# Mutating a helical minibinder against the tryptophan synthase alpha chain

The target was the alpha chain of a bacterial tryptophan synthase, an enzyme of tryptophan biosynthesis. Its site comprised a largely hydrophobic set of strands bordered by loops and helices, and the binder was an 84-residue design with four helices. All structures and binding effects here were predicted rather than measured, and may be mistaken.

Target sequence: MNRIDRLFKAIRKNEGTALMPFLVAGDPTIDLTGDLIVAIEEAGADVLELGAPFSDPIADGPTIQAAGQRALASGVTLQAILNMVKHVRKAVKIPIVLMSYYNLLYQYPMEKFAVAAADAGIDGVIVPDLPVEEAAPWHRVAVEHGLDTIFLVAPTSPPHRIKKADSLSRGFLYYVSVTGVTGARKKLPANLIHELDSTRKQVRNPVAVGFGIGSAAQVADLAPHADGIIVGSALVNIIARHHKSSGMVKRVKSFIQELKKPLL

Starting binder: HKRKIKLLELVLEIMEMMLNGELDSFEDFLFLLILIYEDRELRKFYRKLNKKFKKIKKKFTKKFFMKFLKELYKQIKKYYKKFK

The predicted pose of the binder on its target:
Amino acid sequence: MNRIDRLFKAIRKNEGTALMPFLVAGDPTIDLTGDLIVAIEEAGADVLELGAPFSDPIADGPTIQAAGQRALASGVTLQAILNMVKHVRKAVKIPIVLMSYYNLLYQYPMEKFAVAAADAGIDGVIVPDLPVEEAAPWHRVAVEHGLDTIFLVAPTSPPHRIKKADSLSRGFLYYVSVTGVTGARKKLPANLIHELDSTRKQVRNPVAVGFGIGSAAQVADLAPHADGIIVGSALVNIIARHHKSSGMVKRVKSFIQELKKPLL
Amino acid sequence: HKRKIKLLELVLEIMEMMLNGELDSFEDFLFLLILIYEDRELRKFYRKLNKKFKKIKKKFTKKFFMKFLKELYKQIKKYYKKFK
Repeated sequence: MNRIDRLFKAIRKNEGTALMPFLVAGDPTIDLTGDLIVAIEEAGADVLELGAPFSDPIADGPTIQAAGQRALASGVTLQAILNMVKHVRKAVKIPIVLMSYYNLLYQYPMEKFAVAAADAGIDGVIVPDLPVEEAAPWHRVAVEHGLDTIFLVAPTSPPHRIKKADSLSRGFLYYVSVTGVTGARKKLPANLIHELDSTRKQVRNPVAVGFGIGSAAQVADLAPHADGIIVGSALVNIIARHHKSSGMVKRVKSFIQELKKPLL
Repeated sequence: HKRKIKLLELVLEIMEMMLNGELDSFEDFLFLLILIYEDRELRKFYRKLNKKFKKIKKKFTKKFFMKFLKELYKQIKKYYKKFK
């Protein structure tokens, strides 16, 4: 039973909700990413997601693309990411999930990647551009090496696709939604909460939601309806704004502490 | 068939919002990717166009990204019209 599985078993027993920050590995440097991981755990995060910066142009969007460009400018490689994870594992105990696009895994190749990732202390992998219909080769390799395979669904995904994604997912199911049409992201739409509740009844995996979350109020509203809350763009934007400042790590720590408060 | 039309309308609506600057978070783009990969033909349009844009070897800017979105939108809209 890996770290992800143990975490969500405990979360479910205590009727809690996991806080799951996302970082771009190597943004702004690999060493600072290591410092950020330590600070994020100290701040009370339950899971860390790391994005590999060797990414697909459209799937990232401008914010993550800029973060990836900063990482690549510092010379980050997949090997450097794995070495950094192995090093921080000496102090860091929370689950670590790698988000990577399929071509990077294929070219490593897949079995050698699974061995190297598991050895470094990666607990699971998200491959956003690998649909369930094409996932069997990677899923087999990942399961063989004890890596959780995490698949994505949306509120509009048909029930049979949700069911198939749930059957292939290990660790958690990644539930992705979009904010309101007007850009008013201060309060969660009632439809999102209803759809989350419905999805959690349909699936066996824990459900972690990604929804552009950036405030403790949003975390508080969402917590009763999800097993995990993923914080992506808001955190990456803090790093983008402050990456040249000696206070960057402290600002990230404070931000995560603030988001963790409603989950305590 | 009804599900396909609803999917295409949602994809086009999301892309229009992105082209207008109304959606710009990582989560919004990840949501679009999920929708595209739920349909065999949308995956084909995306993958073909993505290969073409990767060959251009330009710095990945917001302007370059918006060109990609506009071209993908045109292909999906043309495909959608065949179902109306």

Each round mutated the baseline, the best binder up to that point, and was compared with it.

## Round 1: Y37M

Binder Y37, on helix 2, lay against target D129 and P131. Methionine here was computed to be favorable and entered the baseline. M37 kept the same partners, so the contacts did not explain the gain, though a flexible side chain may have fitted this loop more easily than a ring.

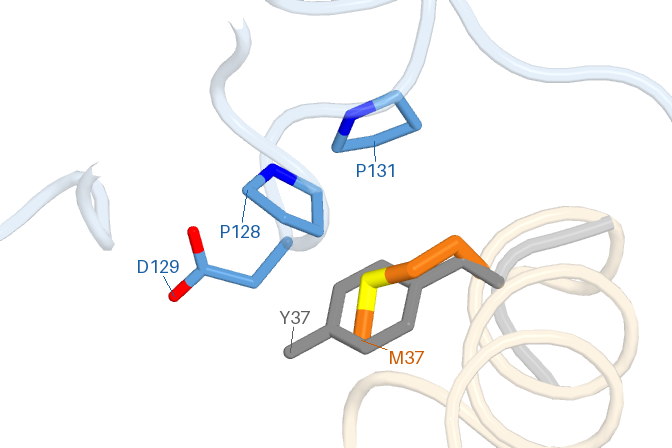
Y37M beside target P128, D129 and P131, with the old side chain gray, the new one orange and target residues blue. Dashes in these pictures mark polar contacts in a single prediction; only those that persist from model to model count as bonds in the text.

## Round 2: F26R

On helix 2, F26 touched target F22, I64 and M99, and its backbone hydrogen-bonded to S233. Predicted binding was about unchanged, and the baseline stood. R26 lost M99 but formed a salt bridge with target E49 and a hydrogen bond to Y174. Meanwhile, binder E27 lost its bonds to the backbone of target G232 and S233, perhaps cancelling the benefit.

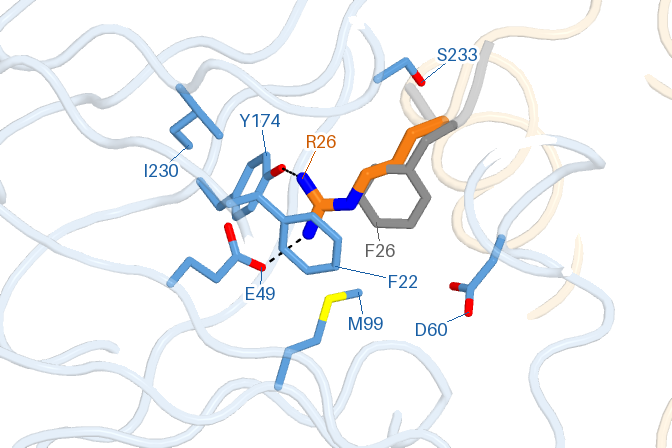
F26R among target F22, E49, M99, Y174 and S233.

## Round 3: L33M/K59N

L33, on helix 2, contacted target A59, P128 and D129, while loop residue K59 grazed target Q69. The pair was computed to be neutral and was dropped. M33 preserved leucine's contacts, suggesting that either hydrophobic side chain served, and N59 gave up only a marginal one.

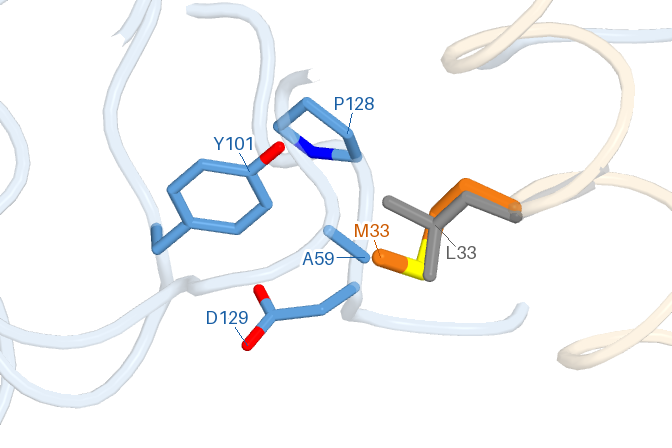
L33M near target A59, Y101, P128 and D129.

## Round 4: I14V/E22I

I14, on helix 1, rested on target V181, and loop residue E22 had a backbone hydrogen bond with target R185. The variant was expected to bind about as well as the baseline, which stayed. Neither new residue held a steady contact, so the old ones probably contributed little.

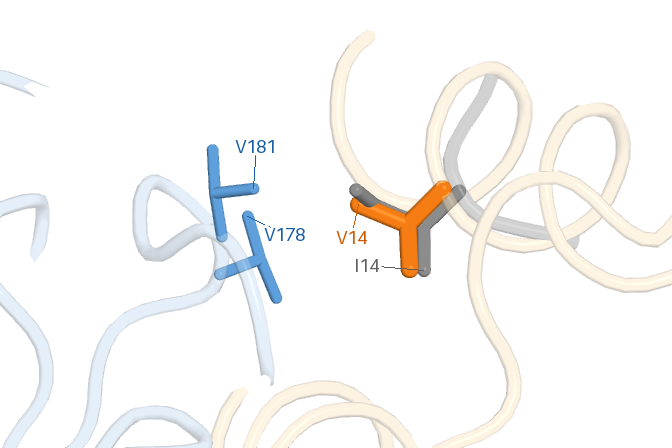
I14V near target V178 and V181.

## Round 5: F53L/F60A

F53, on helix 3, had no steady target contact, and loop residue F60 touched target I58. Together the mutations were computed to make little difference and were not kept. L53 reached I58 while A60 met target Q65 and Q69, possibly making up for the missing ring.

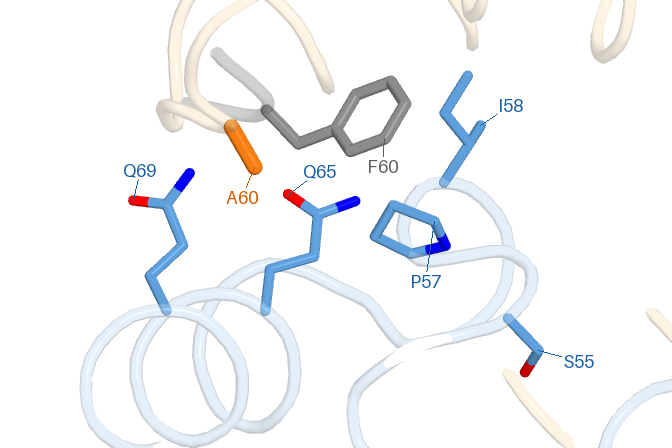
F60A near target P57, I58, Q65 and Q69.

## Round 6: R3E

R3, early in helix 1, made no lasting contact with the target. Reversing its charge left predicted binding essentially the same, and arginine stayed. E3 also found no partner, which likely explained the indifference.

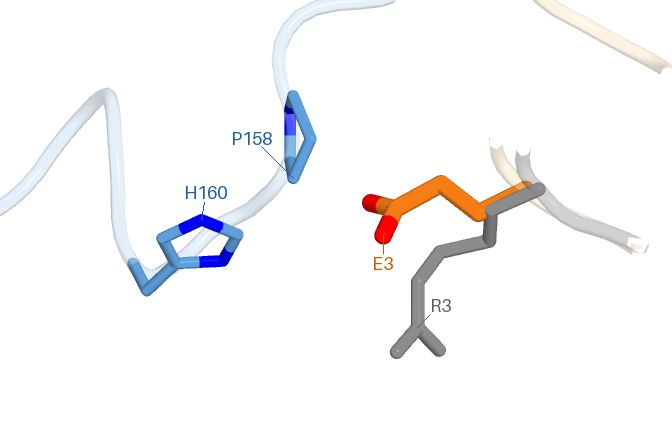
R3E near target P158 and H160.

## Round 7: D28S/L30V

On helix 2, D28 hydrogen-bonded to the backbone of target T179, and L30 nestled against P128, L152, Y174 and V176. This combination was computed to be unfavorable and was discarded. S28 lost the bond, and V30 only brushed L152. Valine was probably too short to fill the hydrophobic space, but either mutation could have been responsible.

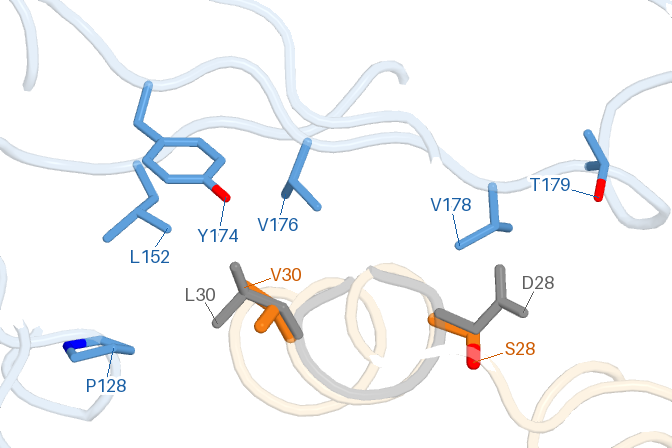
L30V and D28S with target P128, L152, Y174, V176 and T179.

## Round 8: E27L

E27, on helix 2, lay along target G210, F211 and G212, hydrogen-bonding to the backbone of G232 and S233 and to the S233 side chain. The leucine variant was expected to be a much weaker binder and was rejected. L27 touched target F22, G232 and S233 without those bonds, and the binder shifted position. Backbone NH groups and a serine hydroxyl suit a carboxylate, so glutamate had probably served as an anchor that leucine could not replace.

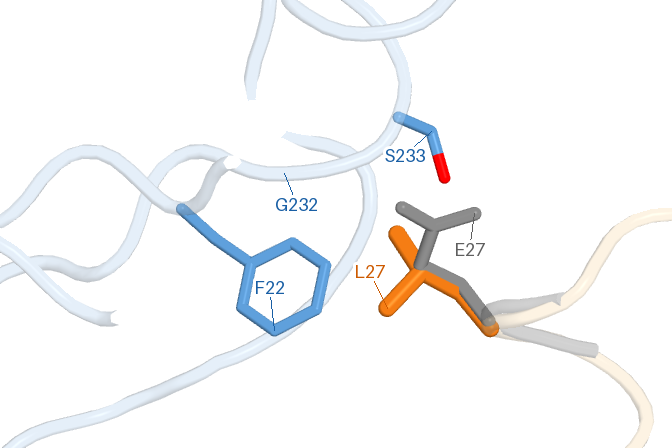
E27L near target F22, G232 and S233, with the earlier binder superimposed.

## Round 9: F60D

Loop residue F60 leaned on target I58. Aspartate was computed to be neither favorable nor unfavorable, and the baseline remained. D60 had no steady contact, although binder T61 picked up target Q65. As in round 5, the ring appeared dispensable.

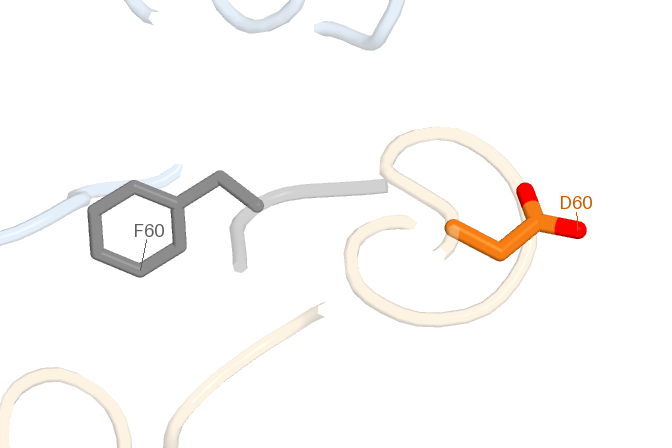
F60D with the earlier binder superimposed and no target residue close enough to draw.

## Round 10: L23F/R47E

Loop residue L23 touched target G180, and R47, on helix 3, formed a salt bridge with target E134. A weaker binder was expected from this pair, so it was set aside. F23 spread across target V178, G180 and V181, but E47 lost the bridge, and binder F31 lost target P155 and S177. Placing an acid near E134 may have hurt, as may the bulkier ring; the two were not separated.

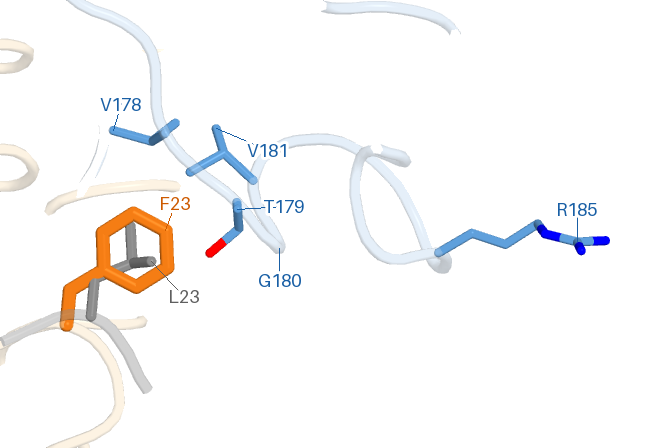
L23F beside target V178, G180, V181 and R185.

## Round 11: E27Y/K54A

E27 held its hydrogen bonds to target G232 and S233, while K54, on helix 3, formed a salt bridge with target D56. The double mutation was computed to be unfavorable and was not adopted. Y27 still lay along target G210 to G212 but made none of those bonds, and A54 lost contact. This fitted the anchoring role inferred in round 8, although the broken salt bridge may have contributed.

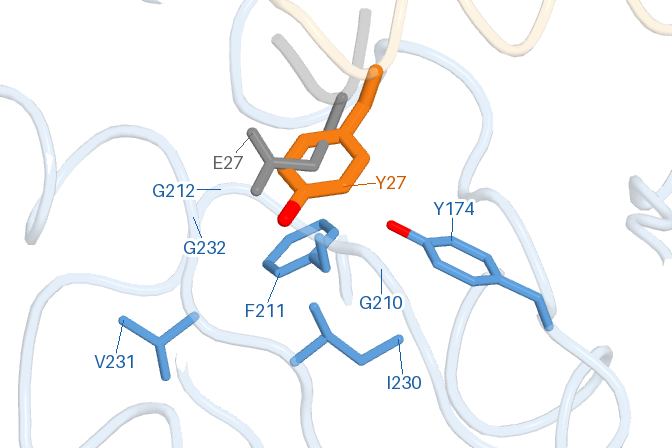
E27Y beside target G210, F211, G212 and G232.

## Round 12: I34T/F64H

I34, on helix 2, sat against target L152, V153 and V176, whereas F64, on helix 4, had no steady target contact. The resulting design was expected to be a stronger binder and became the baseline. T34, beta-branched like isoleucine, kept the same partners, and H64 stayed off the target. The contacts offered no explanation, and neither mutation could be credited alone.

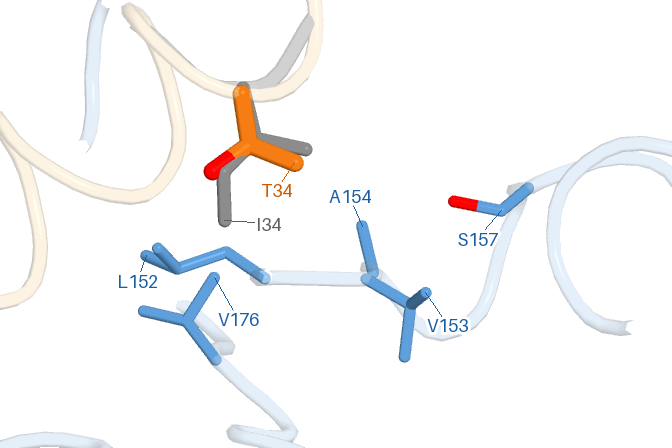
I34T against target L152, V153, A154 and V176.

## Round 13: F65I

F65, on helix 4, covered target G61 and P62. Isoleucine brought no appreciable change in predicted binding and was not retained. I65 kept G61 and traded P62 for target Q65, suggesting that an aliphatic side chain sufficed here.

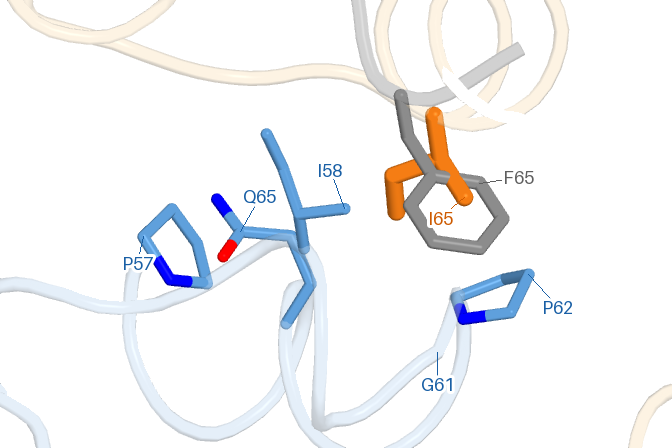
F65I near target I58, G61, P62 and Q65.

## Round 14: R3E/F65I

In this baseline, R3 touched target P158, while F65 lay on target G61 and P62. The pair was computed to be neutral, leaving the baseline in place. Both new residues kept those partners, and I65 added target Q65, apparently to little effect.

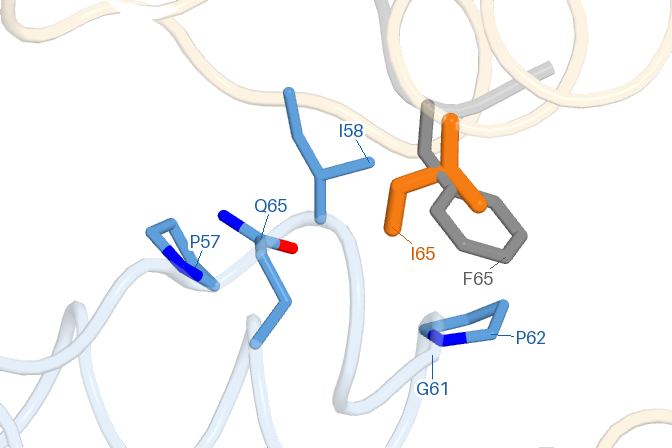
F65I beside target P57, G61, P62 and Q65.

## Round 15: R3E

R3, resting on target P158, was mutated alone. The variant was expected to be neither stronger nor weaker as a binder and was passed over. E3 still touched the proline, a contact that probably did not depend on charge.

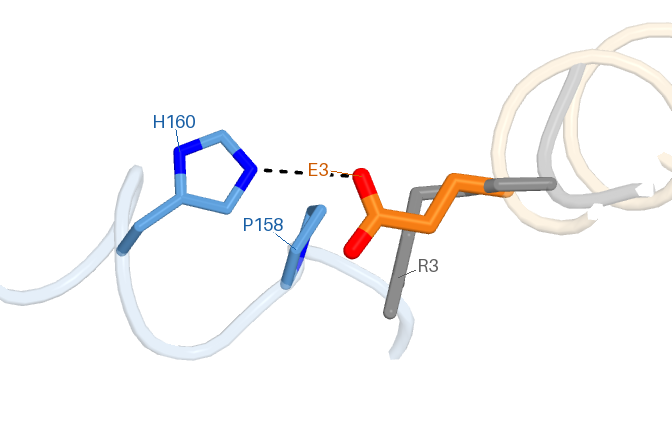
R3E beside target P158 and H160.

## Round 16: F26R/F29Y

On helix 2, F26 contacted target F22, I64, M99 and S233, and F29 touched target G61. These mutations were computed to be roughly neutral and were not carried forward. R26 kept its predecessor's contacts and again engaged target E49 and Y174, while Y29 added target P62. Binder E27, however, lost its hydrogen bonds to target S233, suggesting a trade like that in round 2.

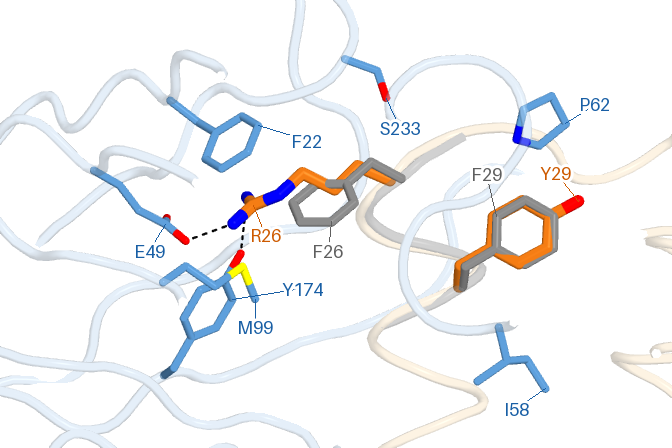
F26R and F29Y among target F22, E49, P62, M99, Y174 and S233.

## What the predictions favor

The best design came from round 12 and carried I34T/Y37M/F64H. It had a confidently modelled interface and was expected to be a stronger binder than the starting design.

Final binder: HKRKIKLLELVLEIMEMMLNGELDSFEDFLFLLTLIMEDRELRKFYRKLNKKFKKIKKKFTKKHFMKFLKELYKQIKKYYKKFK

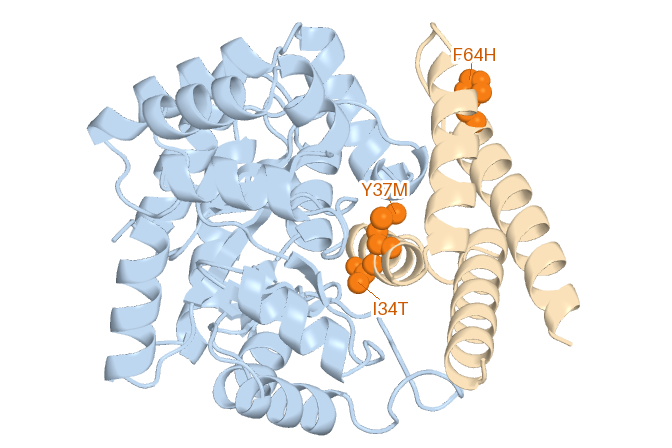
The final complex, with the target pale blue, the binder pale orange and the I34T, Y37M and F64H side chains as orange spheres.

Binder helix 2 carried most of the interface. Above all, the predictions favored glutamate at position 27, hydrogen-bonded to target G232 and S233. They also favored methionine over tyrosine at 37, against target D129 and P131, and threonine at 34 together with histidine at 64. Binder F31 spanned target A154, P155 and V176 to V178, but was never varied.

Evidence from paired mutations tentatively supported keeping binder L30 against target P128 and L152, D28 by target T179, and the positive charges of R47 and K54 facing target E134 and D56. Binder positions 3, 60 and 65 tolerated the substitutions tried, and 26 accepted arginine without a predicted gain.

The predictions argued most clearly against a hydrophobic residue at 27. Less certainly, they argued against shortening 28 and 30, enlarging 23 or removing the helix 3 salt bridges.